A phenylalanine near the start of the chain stands out in this site on the primosomal replication protein of Glaesserella parasuis. It lies in a hydrophobic patch bordered by charged residues, facing a helical minibinder of 84 residues. Every structure and outcome described here comes from computational prediction, and none from measurement.

Target sequence: MGNFTDTIITKLNDFSPILSLQISIYSHCFKLTHGSVKEFIQEILETCSHIEQSTSPEITEVYTQRLIEQYDALQKSIHLKDKKSDSPIFSQYKFTKSIHTLSKKQKLHEYYKALRALNEKLSWLIEQNYHYPEYRHMLSIKIQETENRKQKCLKAIEELSFNQE

Starting binder: SDEEEEEEVALFFAEIILKIMSKFAKIMSKKAKSPKERKRVKMEIIAILERILKKILEMQPSEYAEEVVEVAERELKRLLKALR

Predicted structure:
């Protein structure tokens, strides 16, 4: 229900020390151009609410793209205030080198790998169910077990992303 | 630090992708009652996710974002192959 928005609020907590900072963002993804970080975050949270409430894939796409643009623009605006004297080209090369980030990527990679394996098993079971109707009862049980494991894996991915410490 | 912020942005996008995939699964189960409608809705959802992934890479051409998108692309291909 509010799980999507709560996840985003957790990620936006990184801006808590600078909520009163006045910034300018020249992007059509925000209604404001000049305001506090808090005011821009409020627009991001409005976008999250639209995503959470929507039952339309098309509306969800529009607001998801807006959310991505809003977060990117907010991050870039704060970075530009901190780094006006830095060389932007060489800063881009730094983005590719962190071993610390590799560890977090490995955690997400393992959960995605497990999810892929469960999806492959599910596909195989459905195909067996089609070819071997005499085993349908057993295969239906195994299909349900595999779907349950998939849901647990999805929940674990969600919890890892939400509870990063 | 620049590395820490790149990592946080990529993880934010990963969380967005995961939540949107879950939301689309719920939308598909409610709206698609027949096999033909389920196929149509699935193809629409996959197209939407592909556009979102493309936008992420255009905005954040970082190694972290590339990894997130690559994993998501593999999952989308697996979902496309699933018989439902």
């Amino acid at each position: 229900m509010g799980n999507f928005t709560d996840t985003i609020i957790t990620k936006l907590n990184d801006f808590s020390p600078i909520l009163s900072l006045q910034i300018s963002i020249y992007s059509h993804c925000f209604k404001l151009t000049h305001g506090s970080v808090k005011e821009f975050i409020q627009e991001i949270l409005e976008t999250c609410s639209h995503i959470e409430q929507s039952t339309s894939p098309e509306i969800t796409e529009v607001y998801t793209q807006r959310l991505i643009e809003q977060y990117d623009a907010l991050q870039k605006s704060i970075h530009l205030k901190d780094k006006k004297s830095d060389s932007p080209i060489f800063s881009q090369y730094k983005f590719t080198k962190s071993i610390h980030t590799l560890s977090k990527k490995q955690k997400l990679h393992e959960y995605y790998k497990a999810l892929r394996a469960l999806n492959e098993k599910l596909s195989w079971l459905i195909e067996q169910n089609y070819h071997y109707p005499e085993y349908r009862h057993m295969l239906s049980i195994k299909i349900q077990e595999t779907e349950n494991r998939k849901q647990k894996c999805l929940k674990a991915i969600e919890e890892l992303s939400f509870n990063q410490e | 630090s620049d590395e820490e912020e790149e990592e946080e942005v990529a993880l934010f996008f990963a969380e967005i992708i995961l939540k949107i995939m879950s939301k689309f699964a719920k939308i598909m189960s409610k709206k698609a009652k027949s096999p033909k409608e389920r196929k149509r809705v699935k193809m629409e959802i996959i197209a939407i996710l592909e556009r979102i992934l493309k936008k992420i890479l255009e905005m954040q051409p970082s190694e972290y974002a590339e990894e997130v998108v690559e994993v998501a692309e593999r999952e989308l291909k697996r979902l496309l192959k699933a018989l439902r």

## Variant 1: Lys55Val

Lys55, in the binder's second helix, lies against the target's Gln65 and forms a salt bridge with Glu69. What happens with a short, uncharged valine here?

Prediction: Affinity falls sharply, and the model cannot place the binder with confidence. Valine probably lacks both the reach and the charge to engage Glu69.

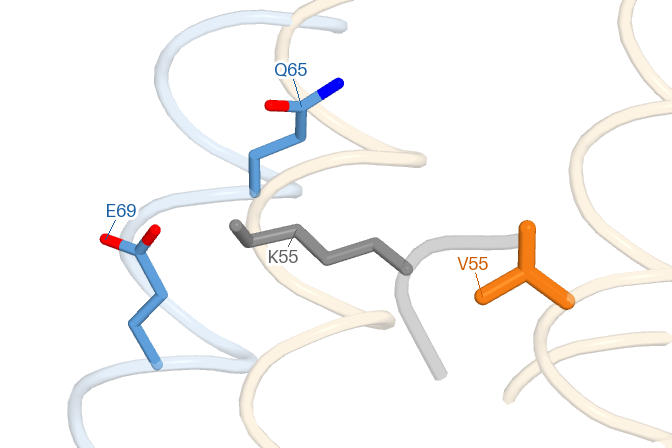
Lys55Val overlaid on the starting pose near Gln65 and Glu69, with the old side chain gray, the new one orange and target residues blue. These views use one predicted model apiece and draw its polar contacts as dashes; only those that persist from model to model count as bonds in the text.

## Variant 2: Glu44Tyr

Glu44, also in the second helix, only grazes the target's Pro57. How does an aromatic ring fare in its place?

Prediction: The substitution is strongly deleterious and leaves no reliable pose. So faint an original contact does not explain the loss.

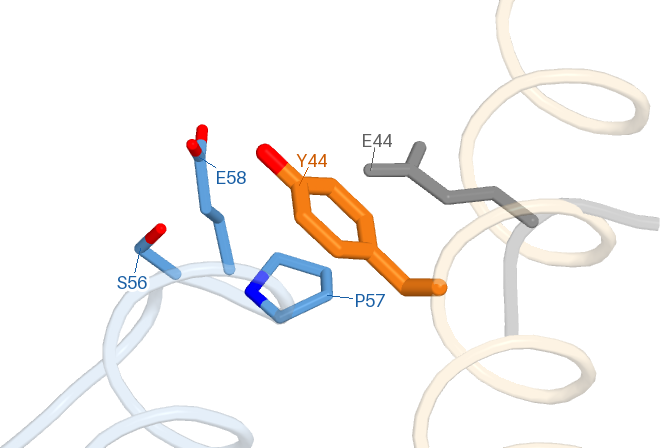
Glu44Tyr overlaid on the starting pose, beside target Ser56, Pro57 and Glu58.

## Variant 3: Ile20Asn

Ile20, in the first helix, packs against the target's Phe4, the phenylalanine of the patch, along with Ile51 and Thr64. What does a polar residue of similar size do?

Prediction: Binding is severely impaired, with no dependable placement. The largely nonpolar surroundings probably offer an amide little in return for the water it sheds.

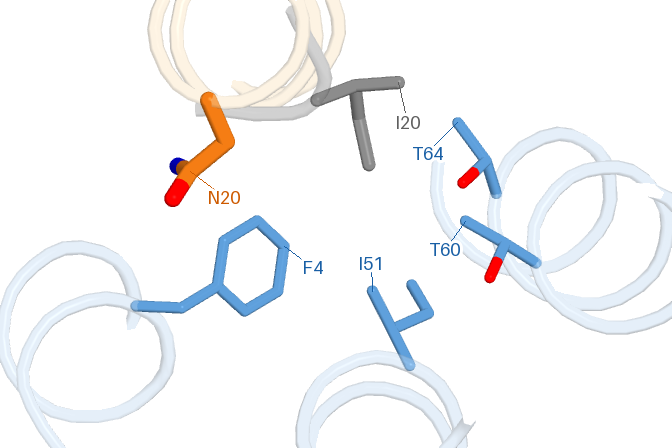
Ile20Asn overlaid on the starting pose, among target Phe4, Ile51, Thr60 and Thr64.

## Variant 4: Phe12Tyr and Arg51Thr

The binder's Phe12, in the first helix, rests on the target's Ile8, Lys11 and Tyr71. Its Arg51, in the second, pairs with Glu61. What follows from adding a hydroxyl to one and shortening the other?

Prediction: Affinity drops steeply and the pose becomes uncertain. The hydroxyl may suit the patch poorly, and threonine cannot form the salt bridge, but the two effects cannot be separated.

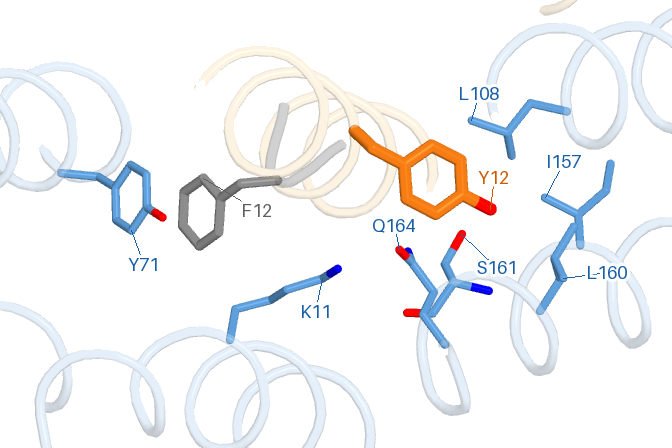
Phe12Tyr overlaid on the starting pose, with target residues including Lys11 and Tyr71.

## Variant 5: Phe12Ser

This time Phe12 alone changes, exchanging the ring that meets the target's Ile8, Lys11 and Tyr71 for serine. How does a small side chain compare?

Prediction: It is highly deleterious, and no convincing complex emerges. Serine presumably leaves bare the surface that the ring covers.

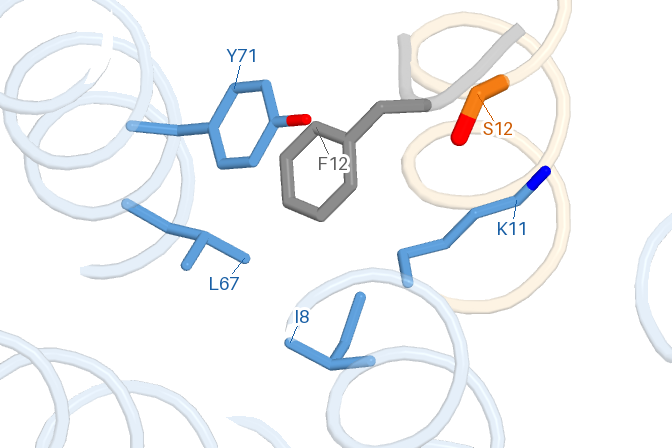
Phe12Ser overlaid on the starting pose, near target Ile8, Lys11, Leu67 and Tyr71.

## Variant 6: Lys19Ser and Lys31Phe

In the first helix, Lys19 lies along the target's Phe4 and Thr7, while Lys31 hydrogen-bonds to the backbone of Thr55. What is the effect of replacing both lysines?

Prediction: Together the substitutions greatly impair binding, leaving the pose unresolved. Serine offers less packing surface and phenylalanine's side chain cannot donate the hydrogen bond, so either could be responsible.

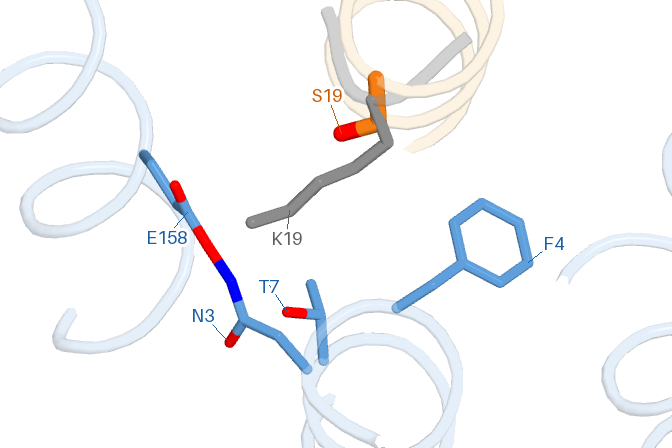
Lys19Ser overlaid on the starting pose, with target residues including Asn3, Phe4 and Thr7.

## Variant 7: Val71Ser

Val71, in the binder's third helix, has no consistent contact with the target in the starting design. Does making it polar matter?

Prediction: Affinity falls a long way, and the binder has no trustworthy position. The starting contacts do not account for this, though valine may help the binder's own helices pack.

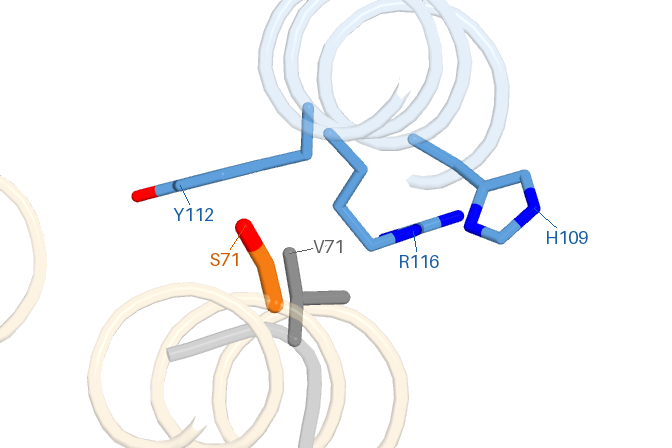
Val71Ser overlaid on the starting pose, with target His109, Tyr112 and Arg116.

## Variant 8: Glu15Val and Tyr64His

Glu15, in the first helix, touches the target's Thr7, whereas Tyr64, in the third, makes no lasting contact. How does the design respond to valine and histidine?

Prediction: The pair is markedly deleterious and yields no credible pose. Valine is less suited to a helix than glutamate, but neither substitution is tested alone and the cause remains unclear.

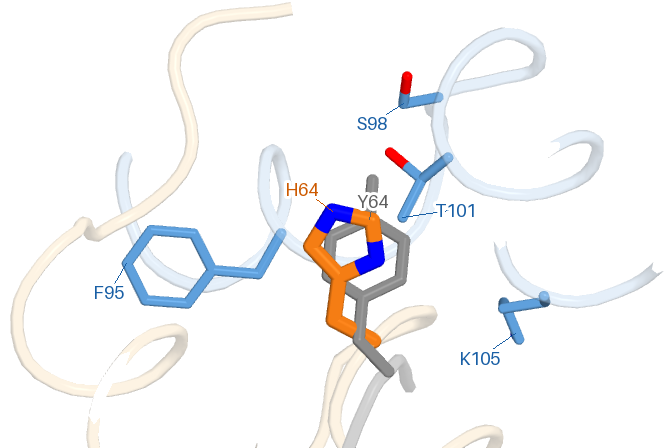
Tyr64His overlaid on the starting pose, with target Phe95, Ser98, Thr101 and Lys105.

## Variant 9: Phe13Asp and Glu15Pro

In the first helix, Phe13 packs against the target's Ile68 and Glu15 against Thr7. What do aspartate and proline bring?

Prediction: Binding suffers badly, and the placement is unreliable. A charge beside Ile68 and a proline that interrupts the helix's hydrogen bonds are both plausible causes.

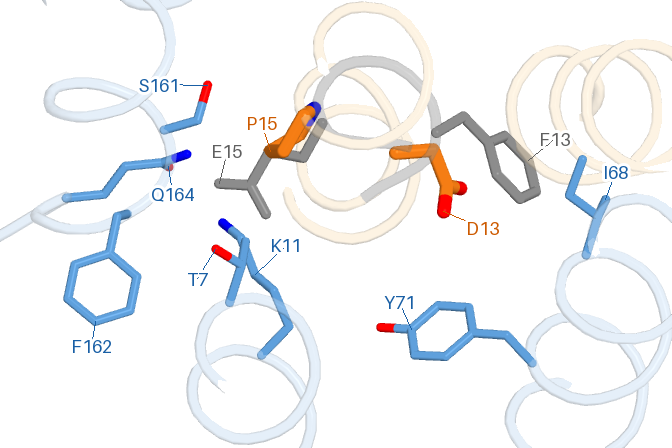
Phe13Asp and Glu15Pro overlaid on the starting pose, with target residues including Thr7, Lys11, Ile68 and Tyr71.

## Variant 10: Glu7Gln and Met59Arg

Glu7, in the first helix, has no regular partner on the target. Met59, in the second, lies across Ile68, Glu69 and Asp72. What comes of neutralizing the first and giving the second a positive charge?

Prediction: Affinity declines heavily, with no well-defined pose. Despite the nearby acids, arginine may cover Ile68 less well than methionine, and Glu7Gln may also contribute.

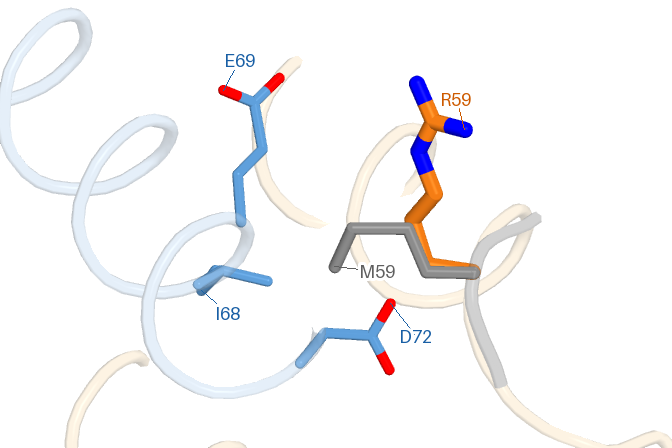
Met59Arg overlaid on the starting pose, facing target Ile68, Glu69 and Asp72.

## Variant 11: Glu6Lys and Met59Tyr

Glu6, in the first helix, makes no persistent contact, and Met59 again starts from its place on the target's Ile68, Glu69 and Asp72. How does a charge reversal combine with an aromatic ring?

Prediction: The combination is very deleterious, and the model settles on no clear pose. A rigid ring may fit less readily than flexible methionine, although the charge reversal could equally be the cause.

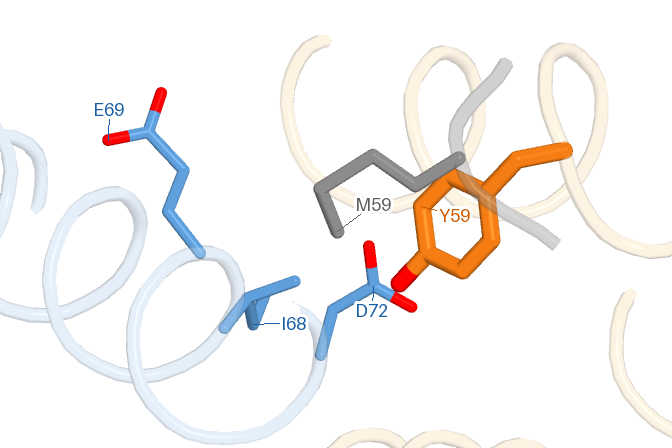
Met59Tyr overlaid on the starting pose, facing target Ile68, Glu69 and Asp72.

## Variant 12: Glu5Arg and Phe24Leu

In the first helix, Glu5 packs and hydrogen-bonds with the target's His79, while Phe24 sits on Pro57 and Thr60. What results from a reversed charge and a smaller hydrophobic residue?

Prediction: Affinity rises substantially, making this the best design so far, and both substitutions are carried forward. The pose shifts, Arg5 lies against Gln75 and His79, Leu24 retains Pro57 and Thr60, and the binder's Ile20 gains contact with Thr60. Arginine's reach or leucine's smaller bulk may allow a closer fit, but neither can be credited alone.

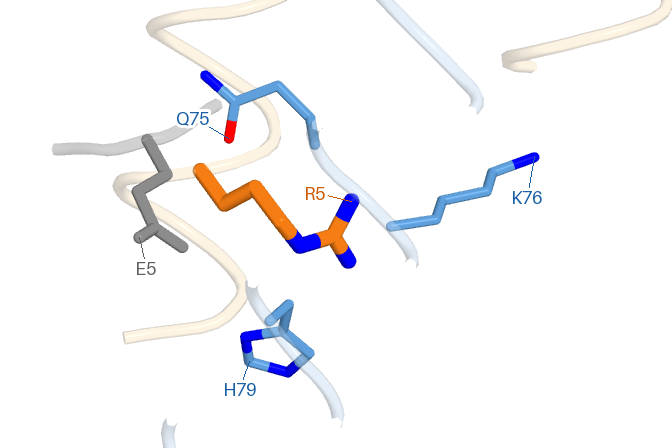
Glu5Arg with target Gln75, Lys76 and His79.

## Variant 13: Lys23Met

In the best design so far, the first helix's Lys23 hydrogen-bonds to the target backbone at Ile51, Glu52 and Ser54, and packs on Ile51, Ser54 and Thr60. What happens when methionine removes its charge and hydrogen bonds?

Prediction: The substitution is strongly beneficial and is kept in the new best design so far. Met23 packs against Phe4 and Ile51, suggesting that extending the hydrophobic patch is worth more than the backbone bonds of a partly buried lysine.

The pose shifts again. The binder's Arg5 and Glu7 gain hydrogen bonds to Gln75 and Ser98 respectively, while its Asp2 and Arg5 leave His79. Its Glu8 also moves away from the like charge of the target's Asp14.

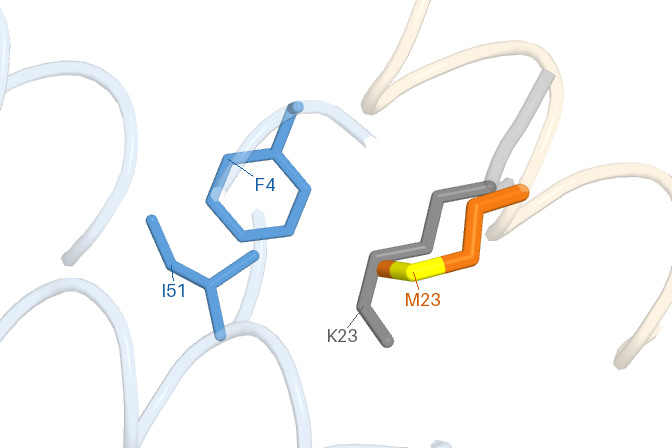
Lys23Met near target Phe4 and Ile51, with the previous binder overlaid on the new pose.

## Variant 14: Met59Arg

Met59 now rests on the target's Ile68 and Asp72. How does arginine fare as the only substitution in the best design so far?

Prediction: Binding is impaired, so methionine stays. Arg59 merely brushes Glu69, and the loss of packing on Ile68 is a likely cost. As the pose shifts, the binder's Asp2 pairs with Lys83 and Arg5 returns to His79, but the hydrogen bonds to Gln75 and Ser98 disappear.

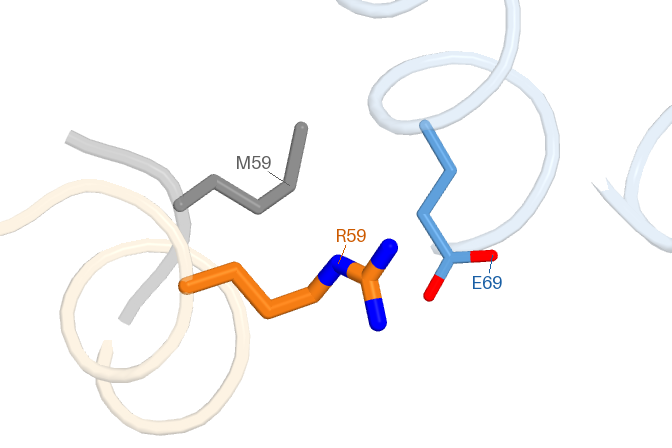
Met59Arg near target Glu69, with the previous binder overlaid on the new pose.

## Variant 15: Lys55Val

Lys55 still lies against the target's Gln65 and pairs with Glu69. What does valine do now that the surrounding interface has changed?

Prediction: Affinity falls sharply, and lysine is retained. Val55 touches Gln65 but loses Glu69, and the binder's Glu67 no longer packs on Phe95. The large loss in both backgrounds suggests that lysine's reach and salt bridge matter.

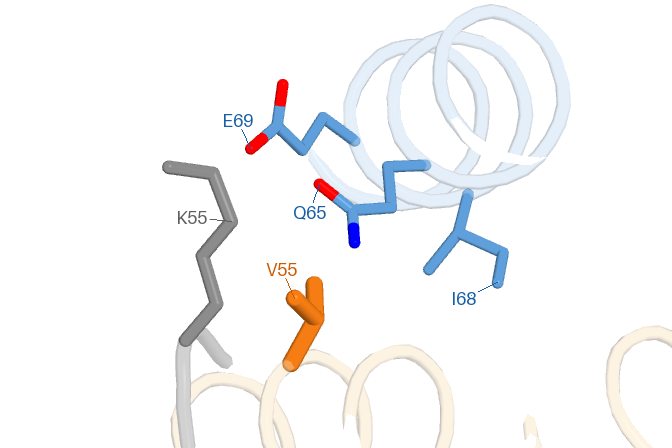
Lys55Val with target Gln65, Ile68 and Glu69.

## What this target wants from a binder

The best design overall is variant 13, carrying Glu5Arg, Lys23Met and Phe24Leu. Its interface is modelled with confidence, and its predicted affinity is far above that of the start.

Final binder: SDEEREEEVALFFAEIILKIMSMLAKIMSKKAKSPKERKRVKMEIIAILERILKKILEMQPSEYAEEVVEVAERELKRLLKALR

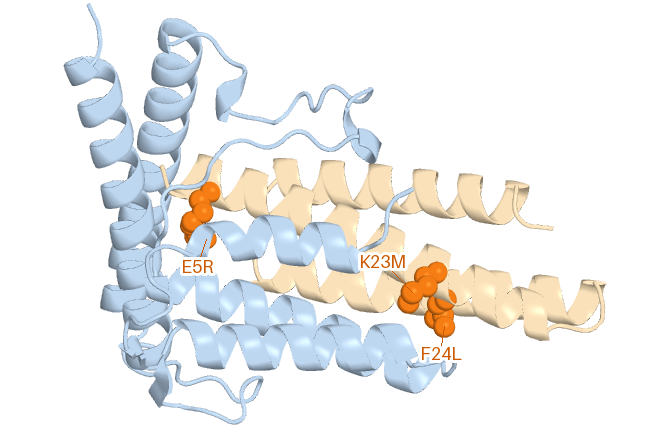
The final complex, with the target pale blue, the binder pale orange and the substituted side chains as orange spheres.

The predictions favor a hydrophobic face on the first helix, with Phe12 against the target's Ile8 and Tyr71, and Ile20 and Met23 against Phe4 and Ile51. Arg5 by Gln75 and Leu24 on Pro57 and Thr60 are favored as a pair. In the second helix, they favor a long, positive side chain at 55 to meet Glu69, methionine at 59 to cover Ile68, and the original glutamate over tyrosine at 44.

In the final model, the binder's third helix also meets the target, with Val71 against Phe90, Tyr93 and Phe95. Phe13 on Ile68 and the Arg51 salt bridge to Glu61 persist, though neither position is tested alone.

The predictions argue against small or polar replacements at 12, 20 and 71, against trading Lys55 for valine, and against arginine at 59, even with acidic target residues close by.